Biochemist: An aspartate sits between an alanine and a leucine in a helix of our target, the bacterial large ribosomal subunit protein uL29. The binder is an antibody Fv.

Target: MRLDEIRAQDDADLEVVLQNSRRQLFEFRLKSATGENESPHHARQLRRTIARILTVLSERNQGIRGERPHVSE

Starting Fv: VH: EVQLVQSGAEVKKPGESLKISCKGSGYTKRSPFIGWVRQMPGKGLEWMGVIHLFLPFSRYSPSFQGQVTISADKSISTAYLQWSSLKASDTAMYYCARKERTSSERGSYHYHWVWGKGTTVTVSS VL: QSVLTQPPSASGTPGQRVTISCSGSSSIFEGNTLYWYQQLPGTAPKLFIYRTNERASGVPDRFSGSKSGTSASLAISGLRSEDEADYYCAAFDNLAMEAVFGTGTKVTVL

Computed backbone of the complex, before any changes:
């Protein structure tokens, strides 16, 4: 998972992926509690994905690194 | 021009497995979503689901959840549609489509789907 | 479970105006843009109308789209034999990443 892949996408597409990643992480925690063994590597990947998306969205909201989605002309 | 190249026609028997592919020509990080659409002979278009080529995201239409597997290999910009055990009712045309954002005048964005040519799958005994 | 309903067929003679309706629930129409696709026999669907009423590149101006309430329409003025095809309306929910297709209308040129 590369940061440049995340930065290439608009906020709407990143929000879709963020919500899905959070849901998957919740499902991982539920499966671990019921004794269904899942790879800890997958959960680590999801947490990293969530963190990177949140970083990029925060940077855009603050104008850090000069990128901000256009709202209107 | 960005093209989707779908794998060739398949003739299979019930119970066999199958994996068909959809490769995007020209890598672009701005168009990472690949959707799949089924069209049974003489029928309309049915949305099956979507995958993100680079991030861990996929969604299935409820009628296809558990019936097929959608996957991707980002190193070759390729999405896959896979059956573990084909049924005669899987006989159909399968299109992949890439979500494309086009900027219109003045920076507005529009989304539409650019379609592959389709893969014919025939399942008969 | 959401459905966009179209008449199964429509027909006209060359030069006539043909209108194809597309109806669905208010939830489909309130949050989503409408699209129209043409599908010639044996080919993939081709985008004709997006954003309810915008023609895609290369689409003749005799094709027009409109929306009112929970109904959308595709009109073909000056019908030609090459317009004989299946036509589908569609809505795409970008947040849910789901498409809903209309039931399809076969246009026949008499």
């Amino acid at each position: 998972m590369r940061l440049d892949e995340i930065r290439a996408q608009d906020d709407a597409d990143l929000e879709v992926v963020l919500q899905n990643s959070r849901r998957q992480l919740f499902e991982f925690r539920l499966k671990s509690a019921t004794g269904e063994n899942e790879s800890p590597h997958h959960a680590r990947q999801l947490r990293r994905t969530i963190a990177r998306i949140l970083t990029v969205l925060s940077e855009r909201n603050q104008g850090i690194r000069g990128e901000r989605p256009h709202v209107s002309e | 021009e960005v093209q989707l190249v779908q794998s060739g026609a398949e003739v299979k028997k019930p119970g066999e497995s199958l994996k068909i592919s959809c490769k995007g020509s020209g890598y672009t990080k701005r168009s990472p979503f690949i959707g799949w659409v089924r069209q049974m002979p003489g029928k309309g278009l049915e949305w099956m689901g979507v995958i993100h080529l680079f991030l861990p995201f996929s969604r299935y239409s409820p009628s296809f959840q558990g019936q097929v597997t959608i996957s991707a290999d980002k190193s070759i910009s390729t999405a896959y549609l896979q059956w573990s055990s084909l049924k005669a009712s899987d006989t159909a045309m399968y299109y992949c489509a890439r979500k494309e954002r086009t900027s219109s005048e003045r920076g507005s964005y529009h989304y539409h789907w650019v379609w592959g040519k389709g893969t014919t799958v025939t399942v008969s005994s | 479970q959401s459905v966009l309903t179209q008449p199964p067929s429509a027909s006209g003679t060359p030069g006539q105006r043909v209108t194809i309706s597309c109806s669905g629930s208010s939830s489909i129409f309130e949050g989503n843009t409408l699209y129209w696709y043409q599908q010639l026999p044996g080919t993939a669907p081709k985008l004709f109308i997006y954003r309810t009423n915008e023609r895609a590149s290369g689409v003749p101006d005799r094709f027009s789209g409109s929306k009112s309430g929970t109904s959308a329409s595709l009109a073909i003025s000056g019908l030609r034999s090459e317009d004989e095809a299946d036509y589908y309306c569609a809505a795409f929910d970008n947040l849910a990443m789901e498409a809903v297709f209309g039931t399809g209308t076969k246009v026949t040129v008499l």

Structural biologist: Every structure and every verdict on binding here is computed rather than measured. Numbering is sequential along each chain. H: and L: mark the heavy and light chains, and unprefixed residues are the target's.

Biochemist: Are H:proline 56 to serine and L:methionine 97 to leucine likely to hurt the interaction?

Structural biologist: No, the predicted interaction stays about the same. These swaps loosen the CDR-H2 backbone and branch a greasy side chain in CDR-L3, but neither the starting design nor the mutant docks reliably. The start remains the current lead.

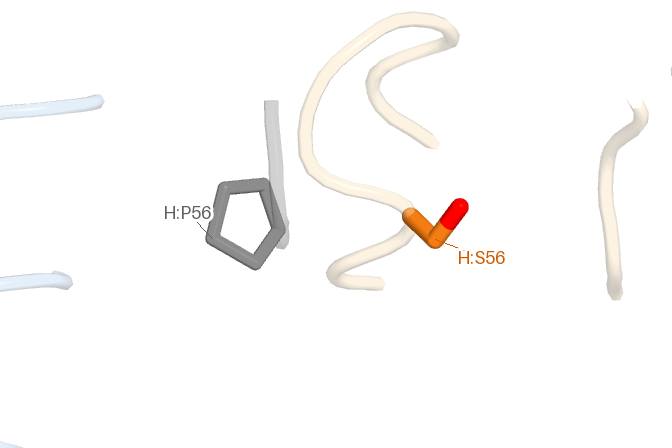
H:proline 56 to serine, with the old binder laid onto the new pose and no target residue near enough to draw; close-ups show old side chains gray, new ones orange and target residues blue. Dashes in these pictures mark polar contacts in a single prediction; the description keeps to bonds found in a majority of the models.

Biochemist: Would H:tyrosine 27 to phenylalanine, H:lysine 29 to arginine and H:arginine 30 to glutamate make the binder better?

Structural biologist: Probably not; the prediction looks unchanged. CDR-H1 loses a hydroxyl and has a charge reversed, yet there is still no trustworthy placement to read contacts from. None is kept.

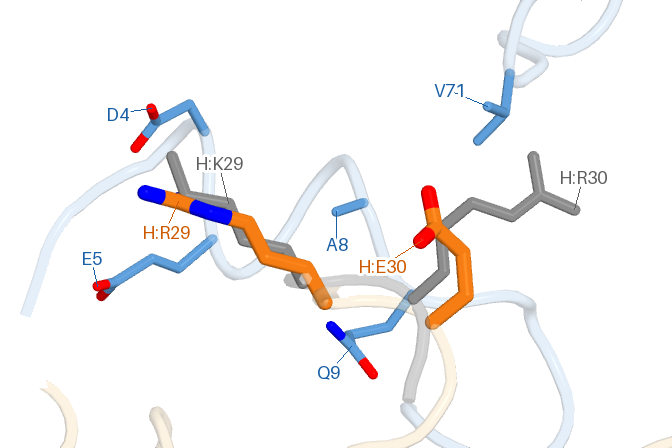
H:lysine 29 to arginine and H:arginine 30 to glutamate, with target Asp4, Glu5, Ala8, Gln9 and Val71.

Biochemist: With H:histidine 52 to phenylalanine and L:methionine 97 to tyrosine, would the complex be more or less stable?

Structural biologist: About equally stable, as modelled. New aromatic rings in CDR-H2 and CDR-L3 leave the docking uncertain, so the current lead stands.

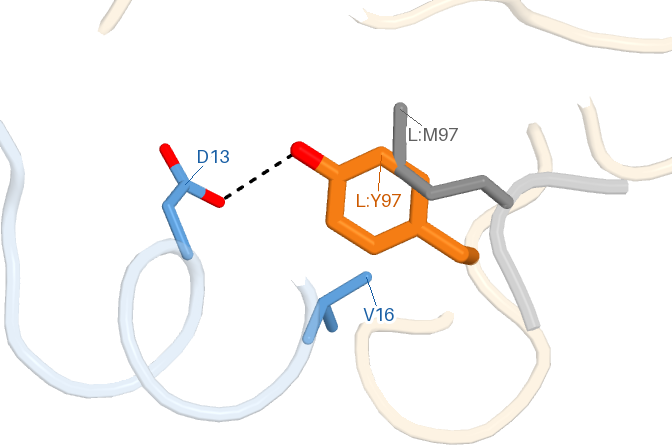
L:methionine 97 to tyrosine, with target Asp13 and Val16.

Biochemist: Can I order H:lysine 99 to arginine with L:glutamate 30 to glycine without worrying about losing binding?

Structural biologist: Yes, binding is predicted to improve, and a credible pose appears. H:Arg99 in CDR-H3 forms a salt bridge with Asp13. Arginine keeps lysine's charge but spreads it over a flat group well suited to a carboxylate. L:Gly30 in CDR-L1 makes no lasting contact, though removing an acid could help against this acidic patch, so the credit can't be divided. This mutant becomes the current lead.

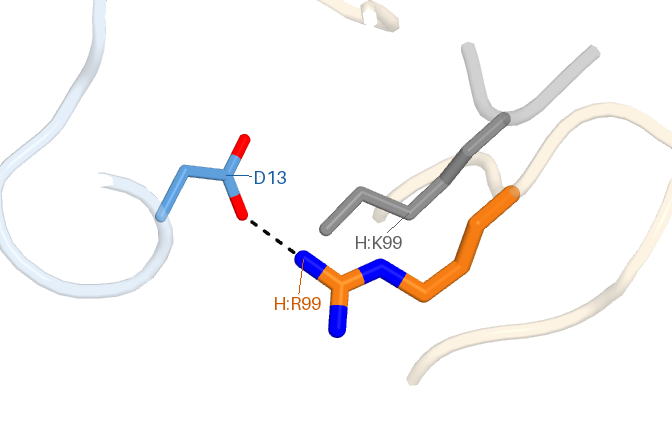
H:lysine 99 to arginine, with target Asp13.

Biochemist: Is the interaction likely to suffer from H:phenylalanine 33 to tyrosine and H:phenylalanine 57 to tyrosine?

Structural biologist: Yes, it is predicted to suffer. In the current lead, H:Phe33 in CDR-H1 rests against Asp13 and Val16, and H:Phe57 in CDR-H2 against Val17 and Asn20. With a hydroxyl on each ring, the pose becomes unreliable. A hydroxyl can be costly to bury, but this pair doesn't show which ring objects. Both swaps are dropped.

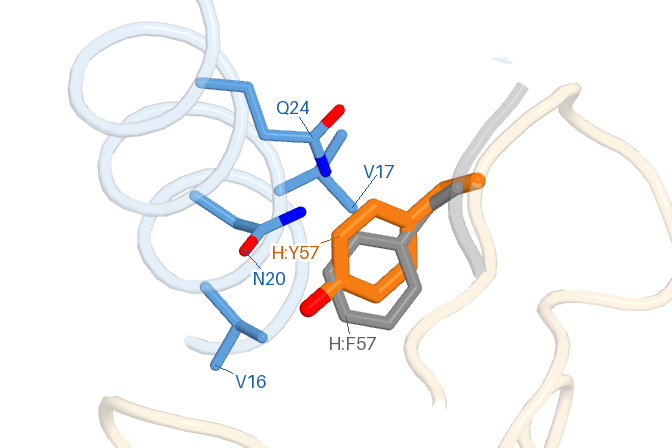
H:phenylalanine 57 to tyrosine, laid onto the earlier pose, with target Val16, Val17, Asn20 and Gln24.

Biochemist: Would H:proline 56 to methionine, H:arginine 59 to glutamine and H:arginine 101 to asparagine improve things?

Structural biologist: Probably not; the prediction is worse, with no dependable docking. In CDR-H2, H:Pro56 lay against Met1, Gln45 and Thr49, while H:Arg59 hydrogen-bonded to Asn20, albeit near the like-charged Arg23. H:Arg101 in CDR-H3 had a salt bridge with Asp10, which neutral asparagine cannot replace. Any of these changes might matter, and we keep the current lead.

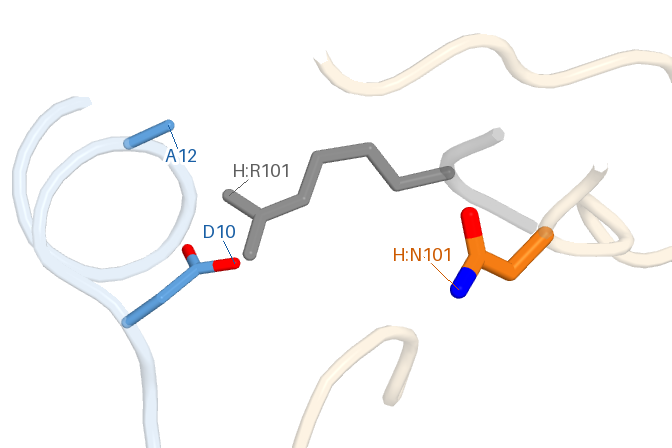
H:arginine 101 to asparagine, laid onto the earlier pose, with target Asp10 and Ala12.

Biochemist: If H:threonine 28 to leucine and H:phenylalanine 54 to valine went in, what would happen to the complex's stability?

Structural biologist: It is predicted to be far more stable. Position 28 in CDR-H1 stays off the target. In CDR-H2, H:Phe54 only grazed Glu5 and Gln9, whereas H:Val54 sits against both. The pose shifts, and H:Ser31 and H:His52 gain hydrogen bonds to Asp13, with the histidine also leaning on it. H:Lys29 leaves Ala8, framework H:Lys74 leaves Glu5, and H:Arg59 loses its bond to Asn20. Perhaps the compact valine lets the loops settle around Asp13, though it wasn't tried alone. Both swaps enter the current lead.

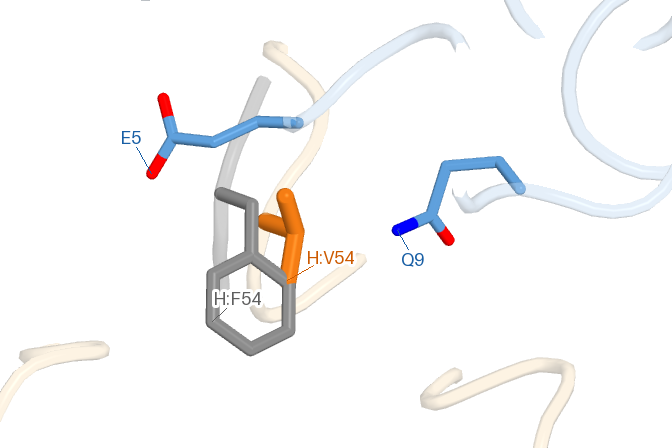
H:phenylalanine 54 to valine, with target Glu5 and Gln9.

Biochemist: Is it safe for binding to order H:arginine 30 to leucine with H:valine 54 to glutamine?

Structural biologist: No, predicted binding drops sharply, and the pose is no longer credible. H:Arg30 in CDR-H1 merely brushed Ser72, while H:Val54 nestled against Glu5 and Gln9. I suspect the longer, polar glutamine fits that spot poorly, but the leucine could contribute too. Neither stays.

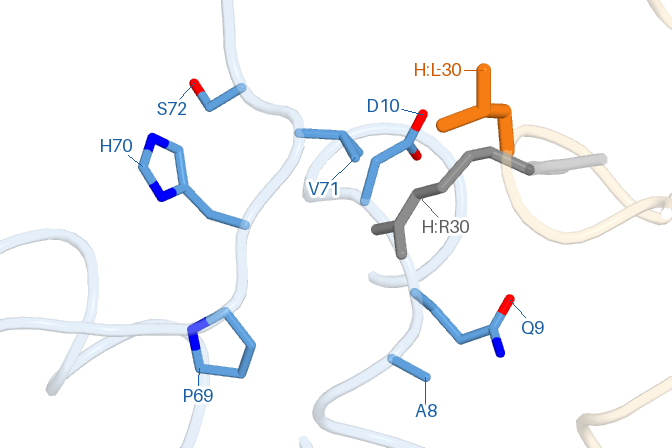
H:arginine 30 to leucine, with target Ala8, Gln9, Asp10 and Pro69 through Ser72.

Biochemist: Should I expect H:lysine 29 to serine, H:arginine 30 to threonine and H:proline 32 to asparagine to hurt?

Structural biologist: No, they are predicted to help. All lie in CDR-H1. Position 29 makes no lasting contact either way, and H:Thr30 skims Asp10 and Asp13 instead of Ser72. H:Pro32 only brushed Gln9 and Asp13, but H:Asn32 hydrogen-bonds to Gln9 and makes a backbone hydrogen bond with Asp13. Proline has neither a side-chain amide nor a backbone NH, so that swap is a plausible contributor. H:Arg59 regains its bond to Asn20, while H:His52 loses one to Gln9. This is now the current lead.

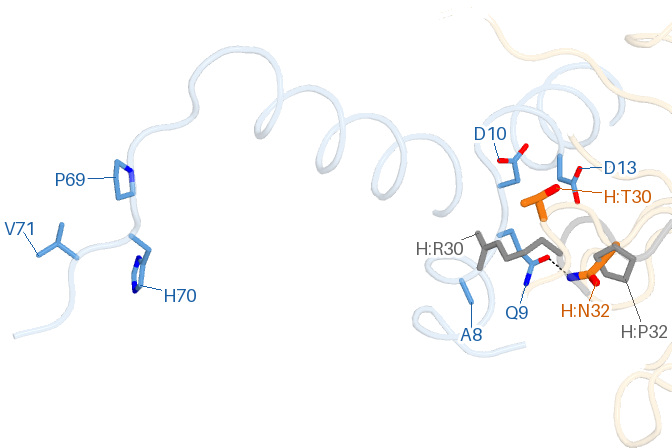
H:arginine 30 to threonine and H:proline 32 to asparagine, with target Ala8, Gln9, Asp10, Asp13 and Pro69 through Val71.

Biochemist: Would the binder gain from H:phenylalanine 33 to histidine, H:valine 54 to leucine and H:phenylalanine 57 to leucine?

Structural biologist: Probably not; it looks much worse in the prediction. The binder docks differently. H:His33 and H:Leu54 lose the contacts their predecessors made, with Asp13 and Val16 and with Gln9 respectively. H:Leu57 lands on Glu5, away from Val16, Val17 and Asn20. Shape seems to matter here as well as greasiness, though no single swap can be blamed. The current lead holds.

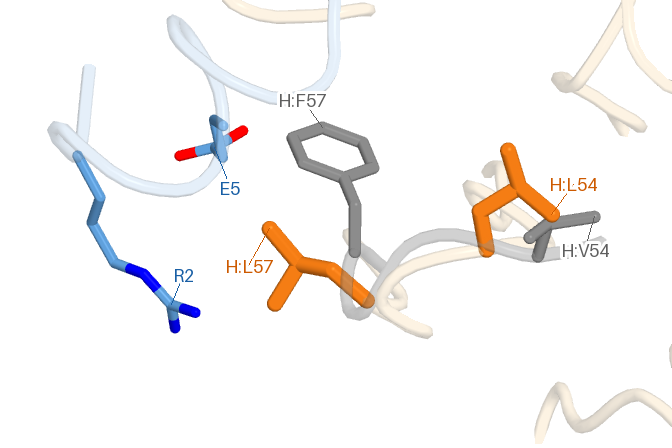
H:phenylalanine 57 to leucine and H:valine 54 to leucine, with the old binder laid onto the new pose, beside target Arg2 and Glu5.

Biochemist: Would H:phenylalanine 57 to valine and H:arginine 59 to lysine leave the complex more or less stable?

Structural biologist: Much less stable, by prediction. H:Val57 still touches Val17 and Asn20 but no longer reaches Val16. H:Lys59 loses the hydrogen bond to Asn20 while keeping a positive charge near Arg23. The pose shifts, and H:Pro56 comes off Met1. Valine may be too small to cover this helix face. We carry neither forward.

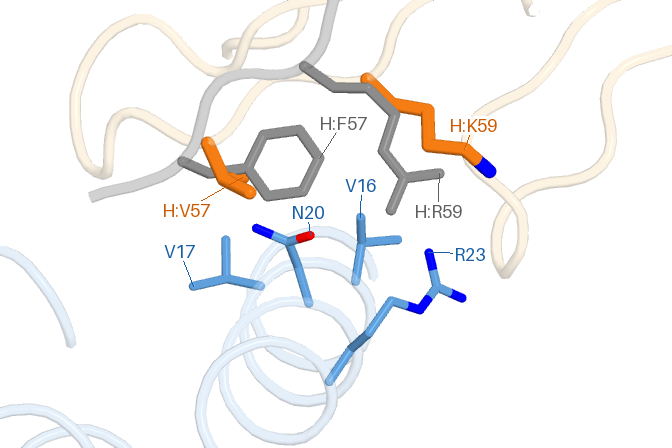
H:phenylalanine 57 to valine and H:arginine 59 to lysine, with target Val16, Val17, Asn20 and Arg23.

Biochemist: Could I order H:serine 31 to phenylalanine with H:phenylalanine 57 to tyrosine and keep the binding?

Structural biologist: No, binding is expected to fall steeply. H:Phe31 in CDR-H1 lies against Asp10 and Val71 but cannot make serine's hydrogen bond to Asp13. H:Tyr57 keeps the contacts with Val16, Val17 and Asn20. H:His52 gains a bond to Gln9, and H:Arg59 loses its bond to Asn20. The missing serine hydroxyl is my main suspect, and the mutant is set aside.

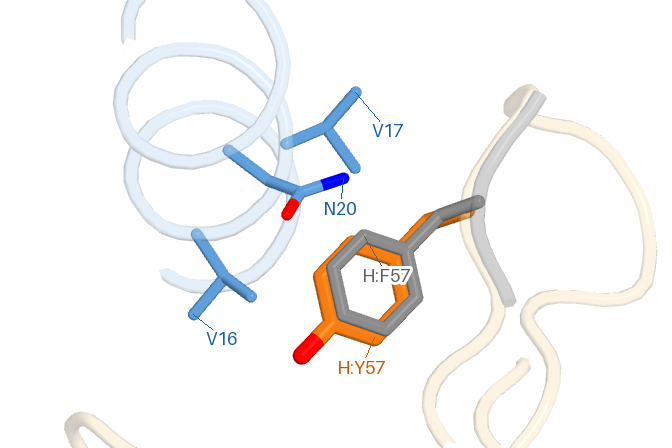
H:phenylalanine 57 to tyrosine, with target Val16, Val17 and Asn20.

Biochemist: Are H:leucine 28 to threonine, H:serine 58 to leucine and H:tyrosine 109 to arginine likely to harm the interaction?

Structural biologist: No, the modelled interaction improves. Position 28, back to its original threonine, and position 58 in CDR-H2 stay clear of the target before and after. H:Tyr109 in CDR-H3 also had no lasting contact, but H:Arg109 forms a salt bridge with Glu15. Pairing another target acid is the likeliest explanation, though the swaps came together. All three join the current lead.

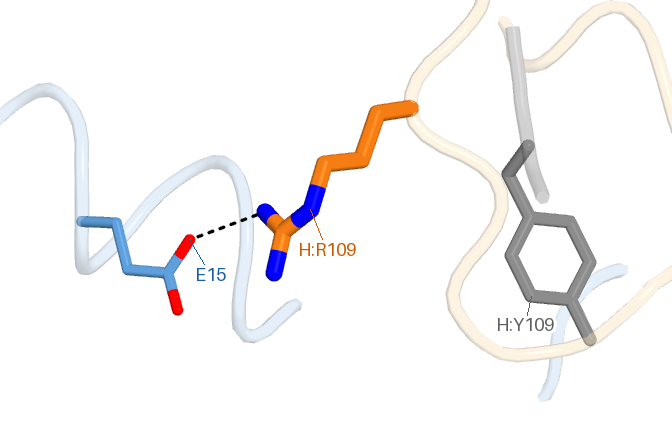
H:tyrosine 109 to arginine, with the old binder laid onto the new pose, beside target Glu15.

Biochemist: Would H:phenylalanine 57 to tyrosine, L:glycine 31 to arginine and L:asparagine 32 to tyrosine make a better binder?

Structural biologist: Probably not; predicted binding is about level. The CDR-L1 positions don't engage the target in either form, and H:Tyr57 covers Val16, Val17 and Asn20 as phenylalanine does. So tyrosine can be tolerated here, which suggests its partner swaps drove the earlier losses. The current lead is unchanged.

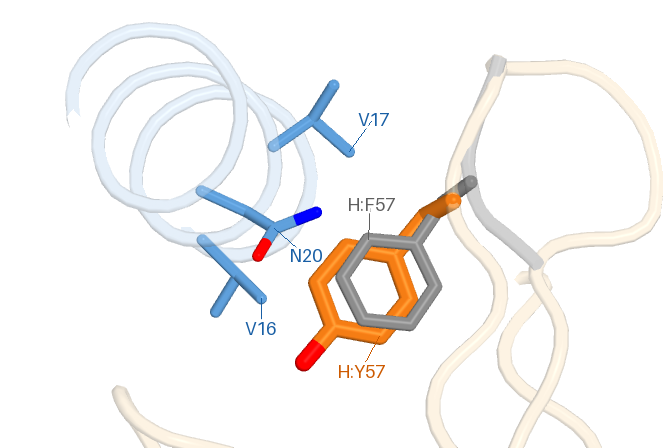
H:phenylalanine 57 to tyrosine, with target Val16, Val17 and Asn20.

Biochemist: With H:histidine 52 to leucine, H:serine 104 to arginine and H:arginine 106 to glutamate, does stability rise or fall?

Structural biologist: The predicted stability falls a long way. H:Leu52 still touches Asp13 but loses histidine's hydrogen bond to it and the contact with Gln9. Nearby H:Leu55 slips off Asp13 and Leu14 and meets Glu5. Positions 104 and 106 in CDR-H3 have no lasting contacts before or after, so I suspect the loss of a polar partner for Asp13. These swaps are discarded.

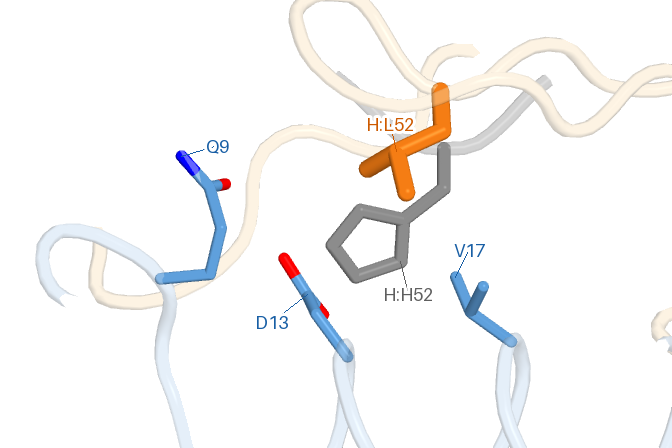
H:histidine 52 to leucine, with target Gln9, Asp13 and Val17.

Biochemist: Can I order H:serine 31 to tyrosine, H:histidine 52 to arginine and H:phenylalanine 57 to threonine without risking binding?

Structural biologist: No, a large drop is predicted, and no reliable pose remains. The swaps replace the serine and histidine that hydrogen-bonded to Asp13 and remove the ring over Val16, Val17 and Asn20. Tyrosine and arginine can donate hydrogen bonds, but may be too large here. The current lead stays.

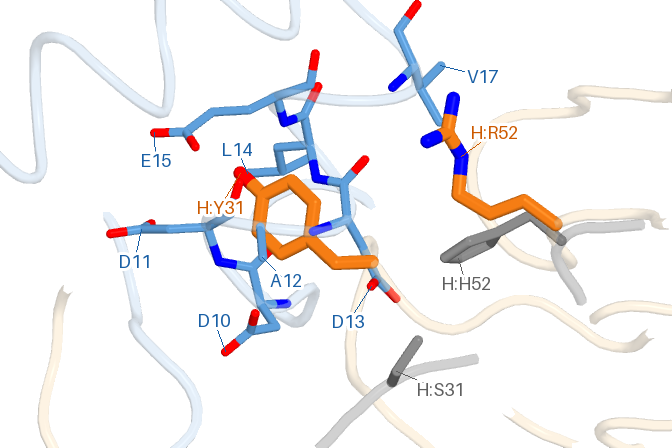
H:serine 31 to tyrosine and H:histidine 52 to arginine, laid onto the earlier pose, with target Asp10 through Glu15 and Val17.

Biochemist: Which design comes out best overall?

Structural biologist: The mutant that introduced H:Arg109. It is predicted to bind far better than the start, although confidence in its interface is only moderate.

Its sequence: VH: EVQLVQSGAEVKKPGESLKISCKGSGYTSTSNFIGWVRQMPGKGLEWMGVIHLVLPFLRYSPSFQGQVTISADKSISTAYLQWSSLKASDTAMYYCARRERTSSERGSRHYHWVWGKGTTVTVSS VL: QSVLTQPPSASGTPGQRVTISCSGSSSIFGGNTLYWYQQLPGTAPKLFIYRTNERASGVPDRFSGSKSGTSASLAISGLRSEDEADYYCAAFDNLAMEAVFGTGTKVTVL

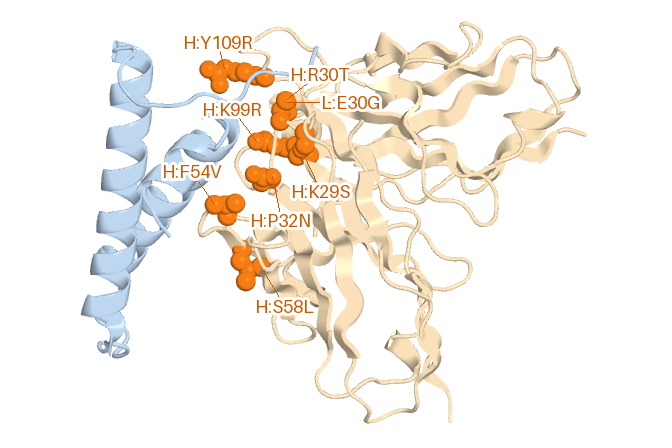
The whole final complex, target pale blue and binder pale orange, with side chains that differ from the start as orange spheres.

Biochemist: So what does this target want from a binder?

Structural biologist: The predictions favor surrounding Asp13 with polar partners: a small hydroxyl at H:Ser31, a hydrogen-bonding ring at H:His52, a salt bridge from H:Arg99, and a backbone bond involving H:Asn32, which also bonds to Gln9. They favor positive charges opposite the other acids, with H:Arg101 at Asp10, H:Arg109 at Glu15 and H:Lys74 at Glu5.

Nonpolar side chains supply the rest. H:Phe33 and L:Met97 meet Val16, H:Tyr111 meets Ala12, and compact H:Val54 meets Gln9. H:Leu55 fits among Met1, Ile6, Leu14 and Val17, with H:Pro56 against Met1 and Thr49. Position 57 appears to need phenylalanine or tyrosine across Val16, Val17 and Asn20.

Judging from swaps made in combination, the predictions argue against bulk at H:Ser31, replacing H:His52 or H:Phe33, enlarging H:Val54, shrinking H:Phe57 or neutralizing H:Arg101.